The target is a cupin domain-containing protein from Actinomycetota.

Target sequence: MGPYTIFHAHELDWQPRREGDPRLAAGLADGLTQSRANLFRYPPGAVGRRHVDPIQEEVFVVLAGTLTVHLGEGDAPERHELAAGSVLAVRPGTALQLSNRGEEELRLFIYGAPPERGETTFLPPIG

Starting antibody Fv, with VH and VL each numbered sequentially: VH: QVQLVQSGAEVKKPGASVKVSCKAFGYTFIKHTIHWVRQAPGQGLEWVGWITPSTGVSNYAQKFQGRVTMTRDTSISTAYMELSRLRSDDTAVYYCARLNEETYALDIWGQGTMVTVSS VL: DIQMTQSPSSVSASVGDRVTIACRASESIYDDLNWYQQRPGKAPQLLIYAASRLQSGVPSRFSGSGSGTDFTLTINSLQPEDFATYYCQQSYKSTRTFGGGTKLEIK

All structures and binding effects described here come from computation, not from measurement.

The first mutant is VH Y104->D in CDR-H3. The tyrosine hydrogen-bonds to target R117 and lies against R117, T120 and F122. Introduced into the binder, this edit compromises the predicted affinity, so the starting design remains the parent sequence. The aspartate forms a salt bridge with R117 but gives up T120 and F122. A charge pair apparently cannot replace the surface that the ring covers.

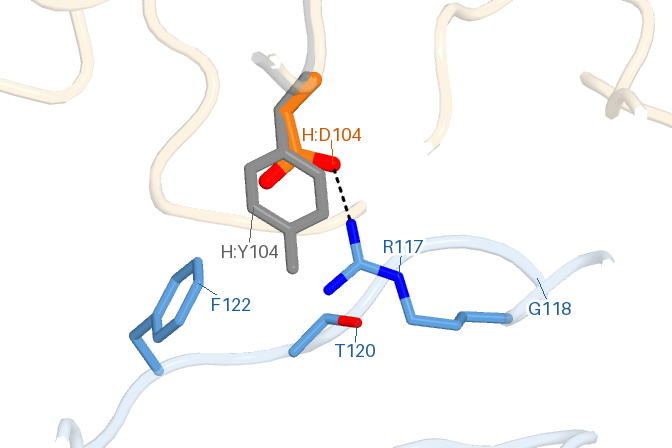
VH Y104->D with target R117, T120 and F122, showing the old side chain in gray, the new one in orange and target residues in blue. Throughout, dashed lines are the polar contacts of just the one model drawn; only those that persist from model to model count as bonds in the text.

Next is VL K93->Q in CDR-L3, where the lysine rests against target T121. Adding this edit should make binding little different, and it is not kept. Glutamine finds no lasting contact, which suggests that the lysine's contact is worth little.

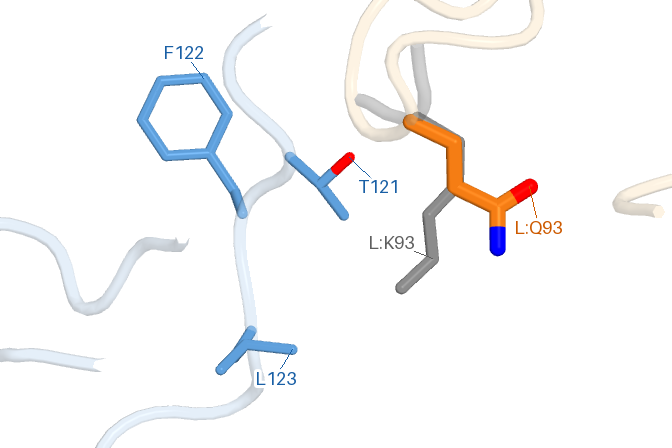
VL K93->Q with target T121, F122 and L123.

VL T95->P changes a residue of the same loop that has no stable contact with the target. This mutant is predicted to perform better than the parent sequence and takes its place. Proline only grazes target E119, but contacts appear elsewhere: VH W50 meets target G118, VL Y92 meets target L123, and VH E102 forms a salt bridge with target R36. The benefit is probably indirect, with proline's restricted backbone holding CDR-L3 in a useful shape.

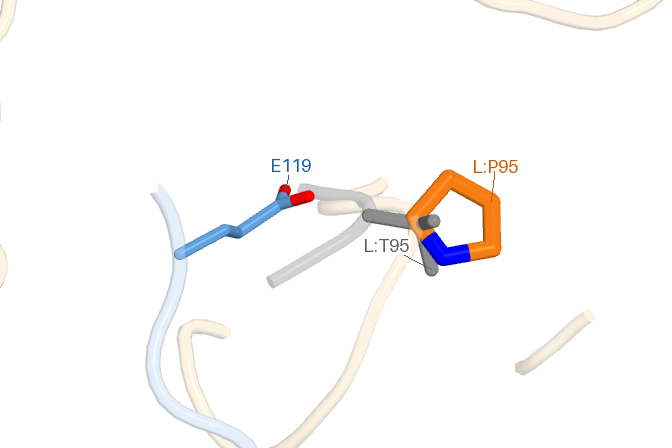
VL T95->P beside target E119.

VH L99->Q replaces a CDR-H3 leucine that just brushes target G118. In this mutant, predicted recognition of the target improves over the parent sequence, and the edit is carried forward. Glutamine hydrogen-bonds to the G118 backbone, so an amide likely suits this polar spot better than a hydrocarbon. Contacts around target E119 also shift: VH W47 now touches it, while VH W50 loses its hydrogen bond and VL R96 its salt bridge.

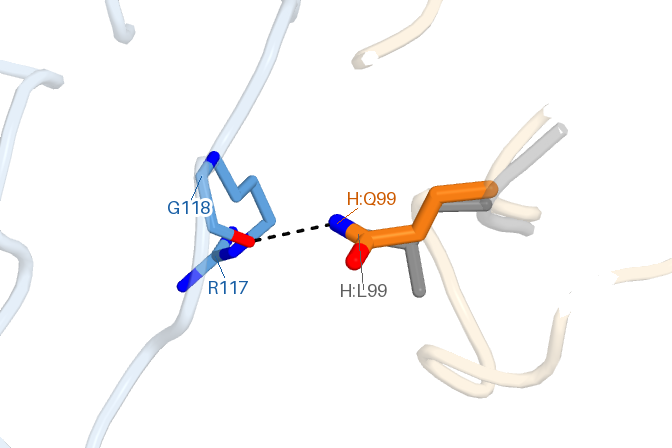
VH L99->Q with target R117 and G118.

The next mutant combines VH E102->T with VL Y92->F/S94->D/R96->Y. VH E102 forms salt bridges with target R17 and R36, and VL Y92 holds target F122 through both backbone and packing. VL S94 and R96 bond to the target's E119 to T121 stretch. As modeled, the combination appears to impair binding severely, and it is dropped. No reliable pose emerges, so contacts cannot explain the loss. Removing the salt bridges and placing an acid beside target E119 are both plausible causes.

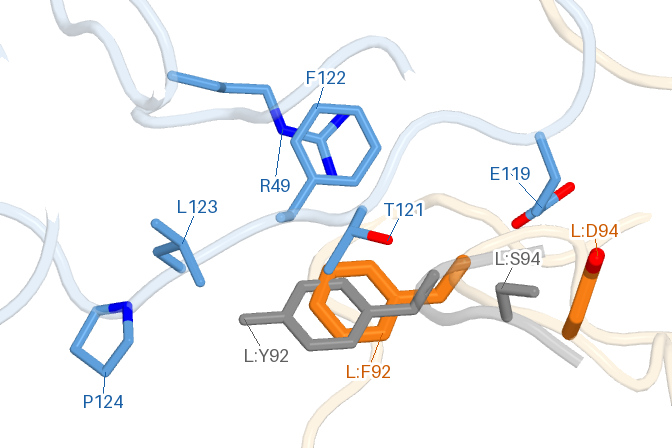
VL Y92->F/S94->D with target R49, E119, T121 and F122.

VH T52->Y/S54->R/Y104->L comes together with VL P95->R. In CDR-H2, T52 touches target I55 and E116, and S54 hydrogen-bonds to E116. VH Y104 covers target R117, T120 and F122, while the proline skims target E119. Here the edits sharply lower predicted binding, and none is kept. The complex cannot be placed with confidence. Crowding around E116 or the loss of the ring or proline might be responsible.

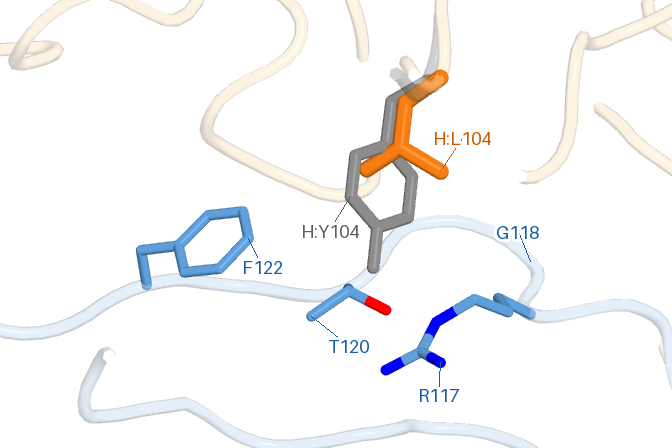
VH Y104->L, laid onto the parent sequence's pose, with target R117, T120 and F122.

VH E102->D shortens the acid that pairs with target R17 and R36. Introduced alone, it leaves the computed affinity about the same, and the parent sequence stays. Aspartate keeps both salt bridges, so charge seems to matter more than reach. VH E101 gains a backbone hydrogen bond to target R36, while VL S94 loses one to target T121.

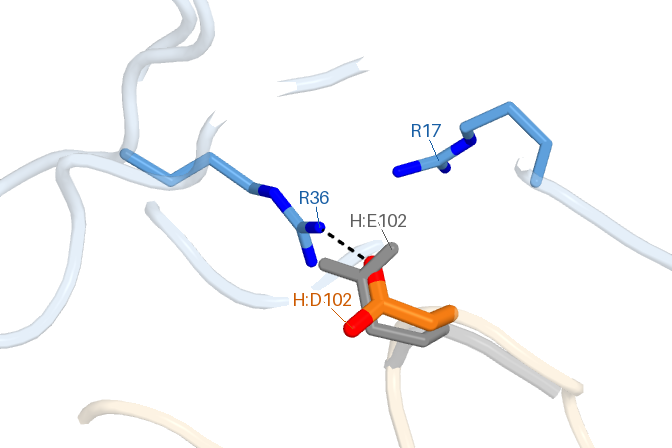
VH E102->D with target R17 and R36.

VL R53->N, in CDR-L2, removes an arginine that hardly reaches target E19. Adding it should make binding no different to speak of, and it is not adopted on its own. Asparagine has no persistent contact, and the arginine is probably too loosely engaged for its charge to count.

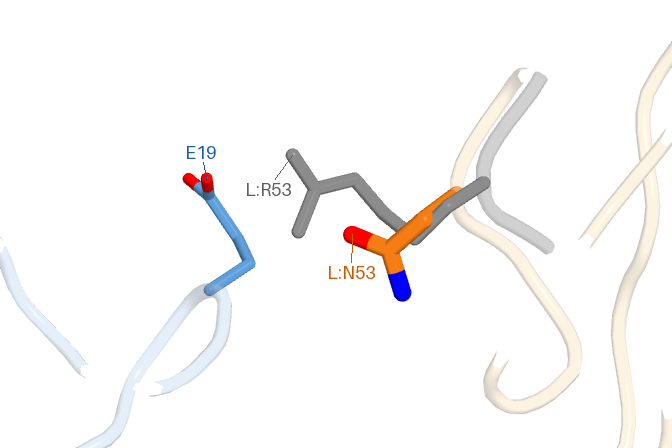
VL R53->N near target E19.

Those two edits return in a mutant with VH T28->I/T52->S/E102->D and VL R53->N. Of the other residues replaced, VH T28 in CDR-H1 lies against target T33, and VH T52 against target I55 and E116. Against the target, this mutant is predicted to outperform the parent sequence, and all four edits go forward. VH I28 touches target M1, VH S52 hydrogen-bonds to target E116, and VH D102 keeps its salt bridges. Since the returning edits are neutral separately, the gain may come from position 28 or 52, but neither is isolated.

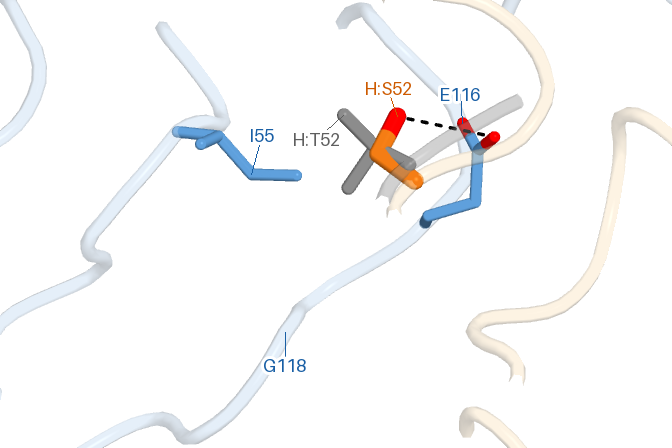
VH T52->S with target I55, E116 and G118.

Next, VH S54->G/T55->I is paired with VL Y92->F/P95->S. VH S54 bonds to target E116 and VH T55 touches target P114. VL Y92 lies on target F122 and L123, and VL P95 is at the edge of target E119. In this mutant, modeled recognition is poorer than in the parent sequence, which is retained. Glycine keeps only the backbone bond to E116, isoleucine adds contact with target I55, and phenylalanine preserves the tyrosine's contacts. The missing VH serine hydroxyl and a looser CDR-L3 are the likelier costs.

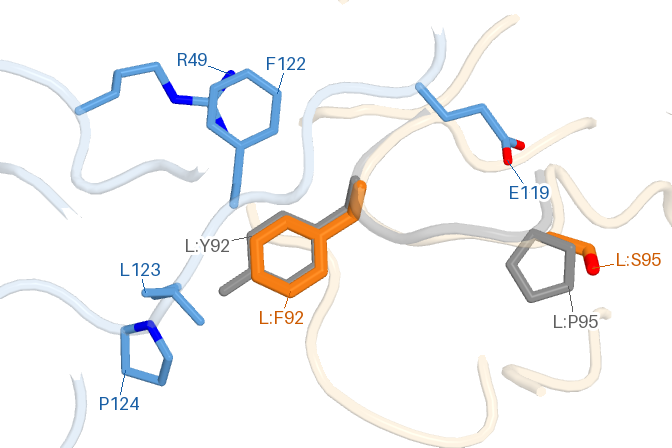
VL Y92->F/P95->S with target E119, F122 and L123.

VL R96->N replaces an arginine that sits against target E119 and makes backbone-mediated hydrogen bonds with E119 and T120. Introduced into the binder, it gives a predicted affinity that is roughly conserved, and arginine stays. Asparagine trades the T120 bond for another to E119, suggesting that a positive charge is dispensable here.

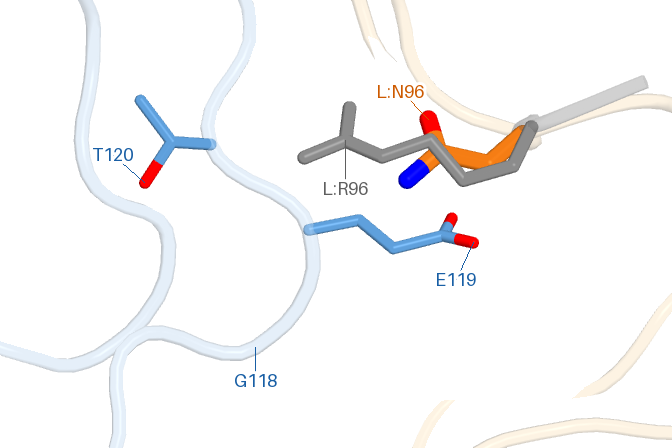
VL R96->N with target G118, E119 and T120.

VH Q99->T/E101->Q/Y104->F plus VL Y92->R alters both third CDRs. On the target, the three VH residues engage G118, the R36, E116 and R117 group, and the R117, T120 and F122 patch, respectively. VL Y92 covers target F122 and L123. Adding these edits should make binding weaker, so they are discarded. Threonine loses G118, glutamine loses R36, and phenylalanine packs as before without the hydrogen bond to R117. The new arginine also sits near target R49, where repulsion is likely. Any of these could contribute.

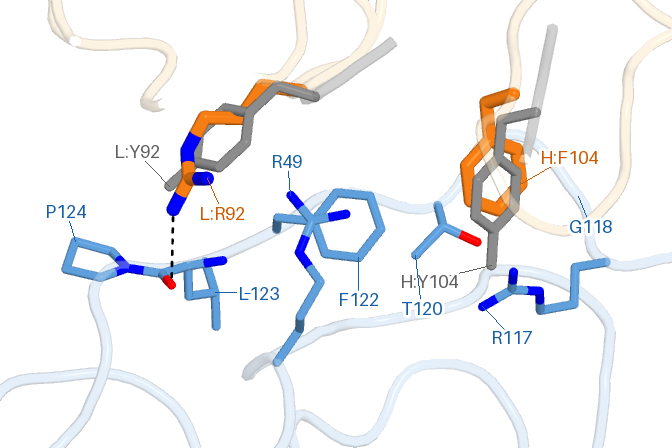
VL Y92->R and VH Y104->F with target R49, R117, T120 and F122.

VL P95->A tests the proline that only brushes target E119. This mutant is expected to perform worse than the parent sequence, so proline remains. Alanine makes the same faint contact and nothing else changes, so contacts do not explain the result. With threonine also less favorable, the reasonable inference is that proline shapes the loop.

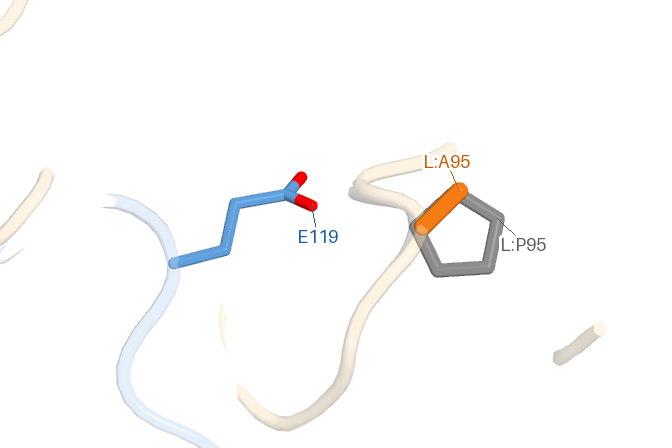
VL P95->A beside target E119.

VL S91->F enlarges a CDR-L3 residue in marginal contact with target T120 and F122. In this mutant, predicted recognition about equals that of the parent sequence, and serine is retained. The ring settles against F122, while VH H35 loses contact with target E119. There seems to be room for bulk here, but little reward.

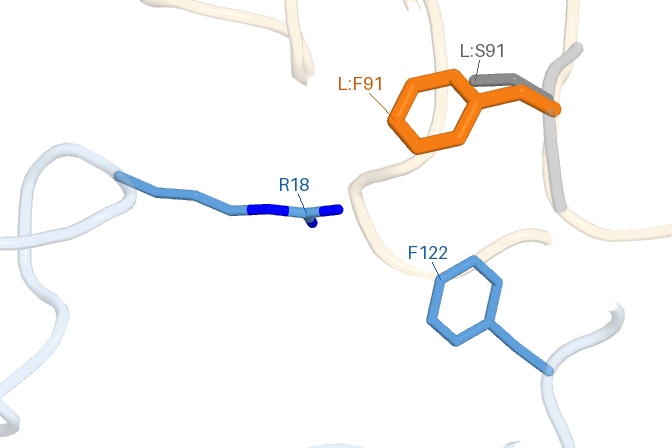
VL S91->F with target R18 and F122.

VH T33->S/Q99->K/D102->E/Y104->D comes next. VH T33 hydrogen-bonds to the backbone of target R117 and G118, and VH Q99 to that of G118. VH D102 pairs with target R17 and R36, and VH Y104 covers target R117, T120 and F122. What is modeled in this case appears to impair binding, and the parent sequence stands. Serine loses the backbone bonds, while glutamate keeps both salt bridges. Lysine keeps G118 and pairs with target E119, but approaches the like-charged R117. Aspartate again retains only R117, and its cost as a single edit makes it a likely contributor.

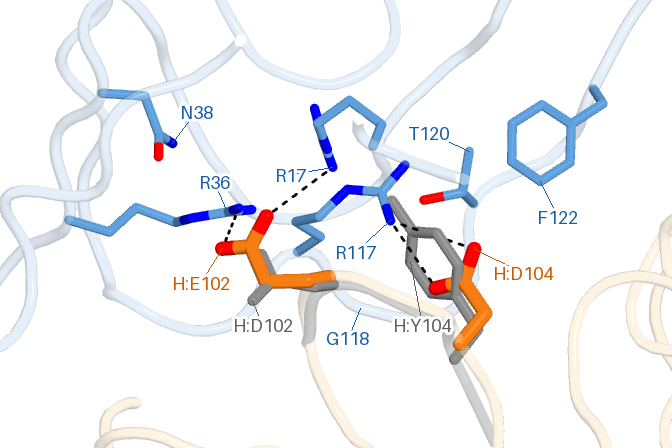
VH D102->E/Y104->D with target R17, R36, R117 and F122.

Another mutant joins VH W50->Q to VL D31->Y/S52->F/Y92->T. The tryptophan spans target P54, I55, G118 and E119. VL D31 forms a salt bridge with target R18, VL S52 grazes target E19, and VL Y92 covers target F122 and L123. Here the edits greatly lower computed binding and are rejected. Glutamine touches only E119, and threonine keeps only the backbone bond to F122. The new tyrosine contacts target R18 and R49 without a charge pair, and phenylalanine rests on E19. These additions probably cannot repay the loss of two interface rings and a salt bridge.

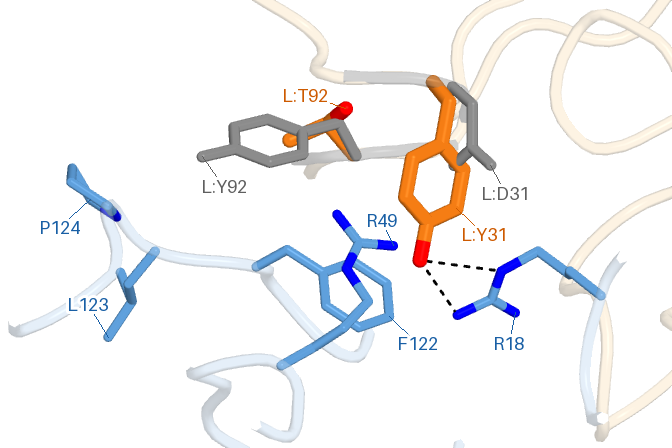
VL D31->Y/Y92->T with target R18, R49, F122 and L123.

VH S52->G/E101->A is combined with VL S94->A/P95->V. VH S52 bonds to target E116, and VH E101 engages target R36, E116 and R117. VL S94 bonds to target E119, which the proline skims. Introduced together, these edits severely compromise predicted affinity and are not kept. Both VH positions retain only faint contacts, VL A94 loses its hydrogen bond, and valine makes no lasting contact. Stripping polar anchors while removing the proline is a likely explanation, though the effects cannot be separated.

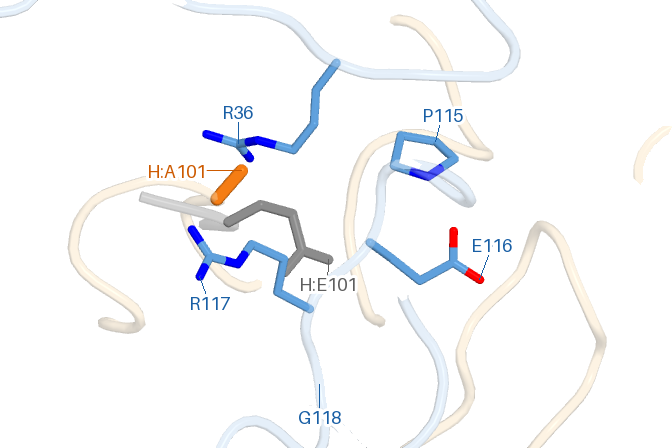
VH E101->A with target R36, E116 and R117.

The best design overall carries VH T28->I/T52->S/L99->Q/E102->D and VL R53->N/T95->P. It is predicted to bind far better than the start, with a confidently modeled interface.

Final sequence: VH: QVQLVQSGAEVKKPGASVKVSCKAFGYIFIKHTIHWVRQAPGQGLEWVGWISPSTGVSNYAQKFQGRVTMTRDTSISTAYMELSRLRSDDTAVYYCARQNEDTYALDIWGQGTMVTVSS VL: DIQMTQSPSSVSASVGDRVTIACRASESIYDDLNWYQQRPGKAPQLLIYAASNLQSGVPSRFSGSGSGTDFTLTINSLQPEDFATYYCQQSYKSPRTFGGGTKLEIK

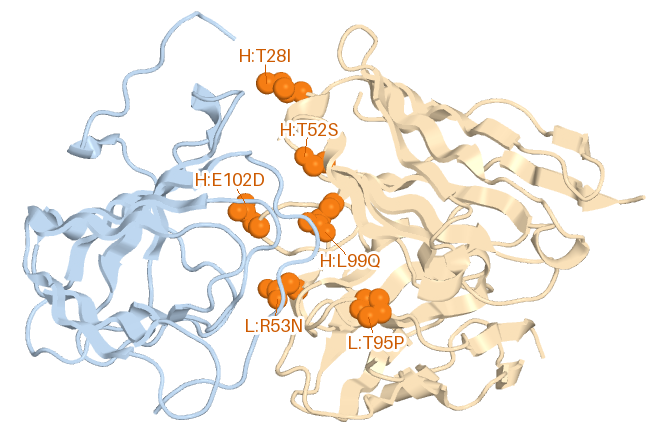
The whole final complex, with the target in pale blue, the binder in pale orange and side chains that differ from the start as orange spheres.

The predictions favor a binder that follows the target loop from P114 to P125 with hydrogen bonds and aromatic packing. The clearest preferences, each backed by a single edit, are glutamine at VH 99 for the target G118 backbone, tyrosine at VH 104 over target R117, T120 and F122, and proline at VL 95, probably for loop shape.

With less certainty, they favor small hydroxyl side chains at VH 52 and 54 for target E116, and hydrogen-bonding residues at VH 33, VH 101 and VL 94. Rings at VH 50 and VL 92 supply further packing. Acids suit the target's arginines: either glutamate or aspartate at VH 102 for R17 and R36, and aspartates at VL 31 and 32 for the R18 and R49 patch.

VL 53, 91, 93 and 96 each tolerate the single substitution tried, without predicted gain. The changes to avoid appear to be trading an interface ring for a small polar residue, replacing the proline, crowding target E116, and putting like charges beside target R49, R117 or E119.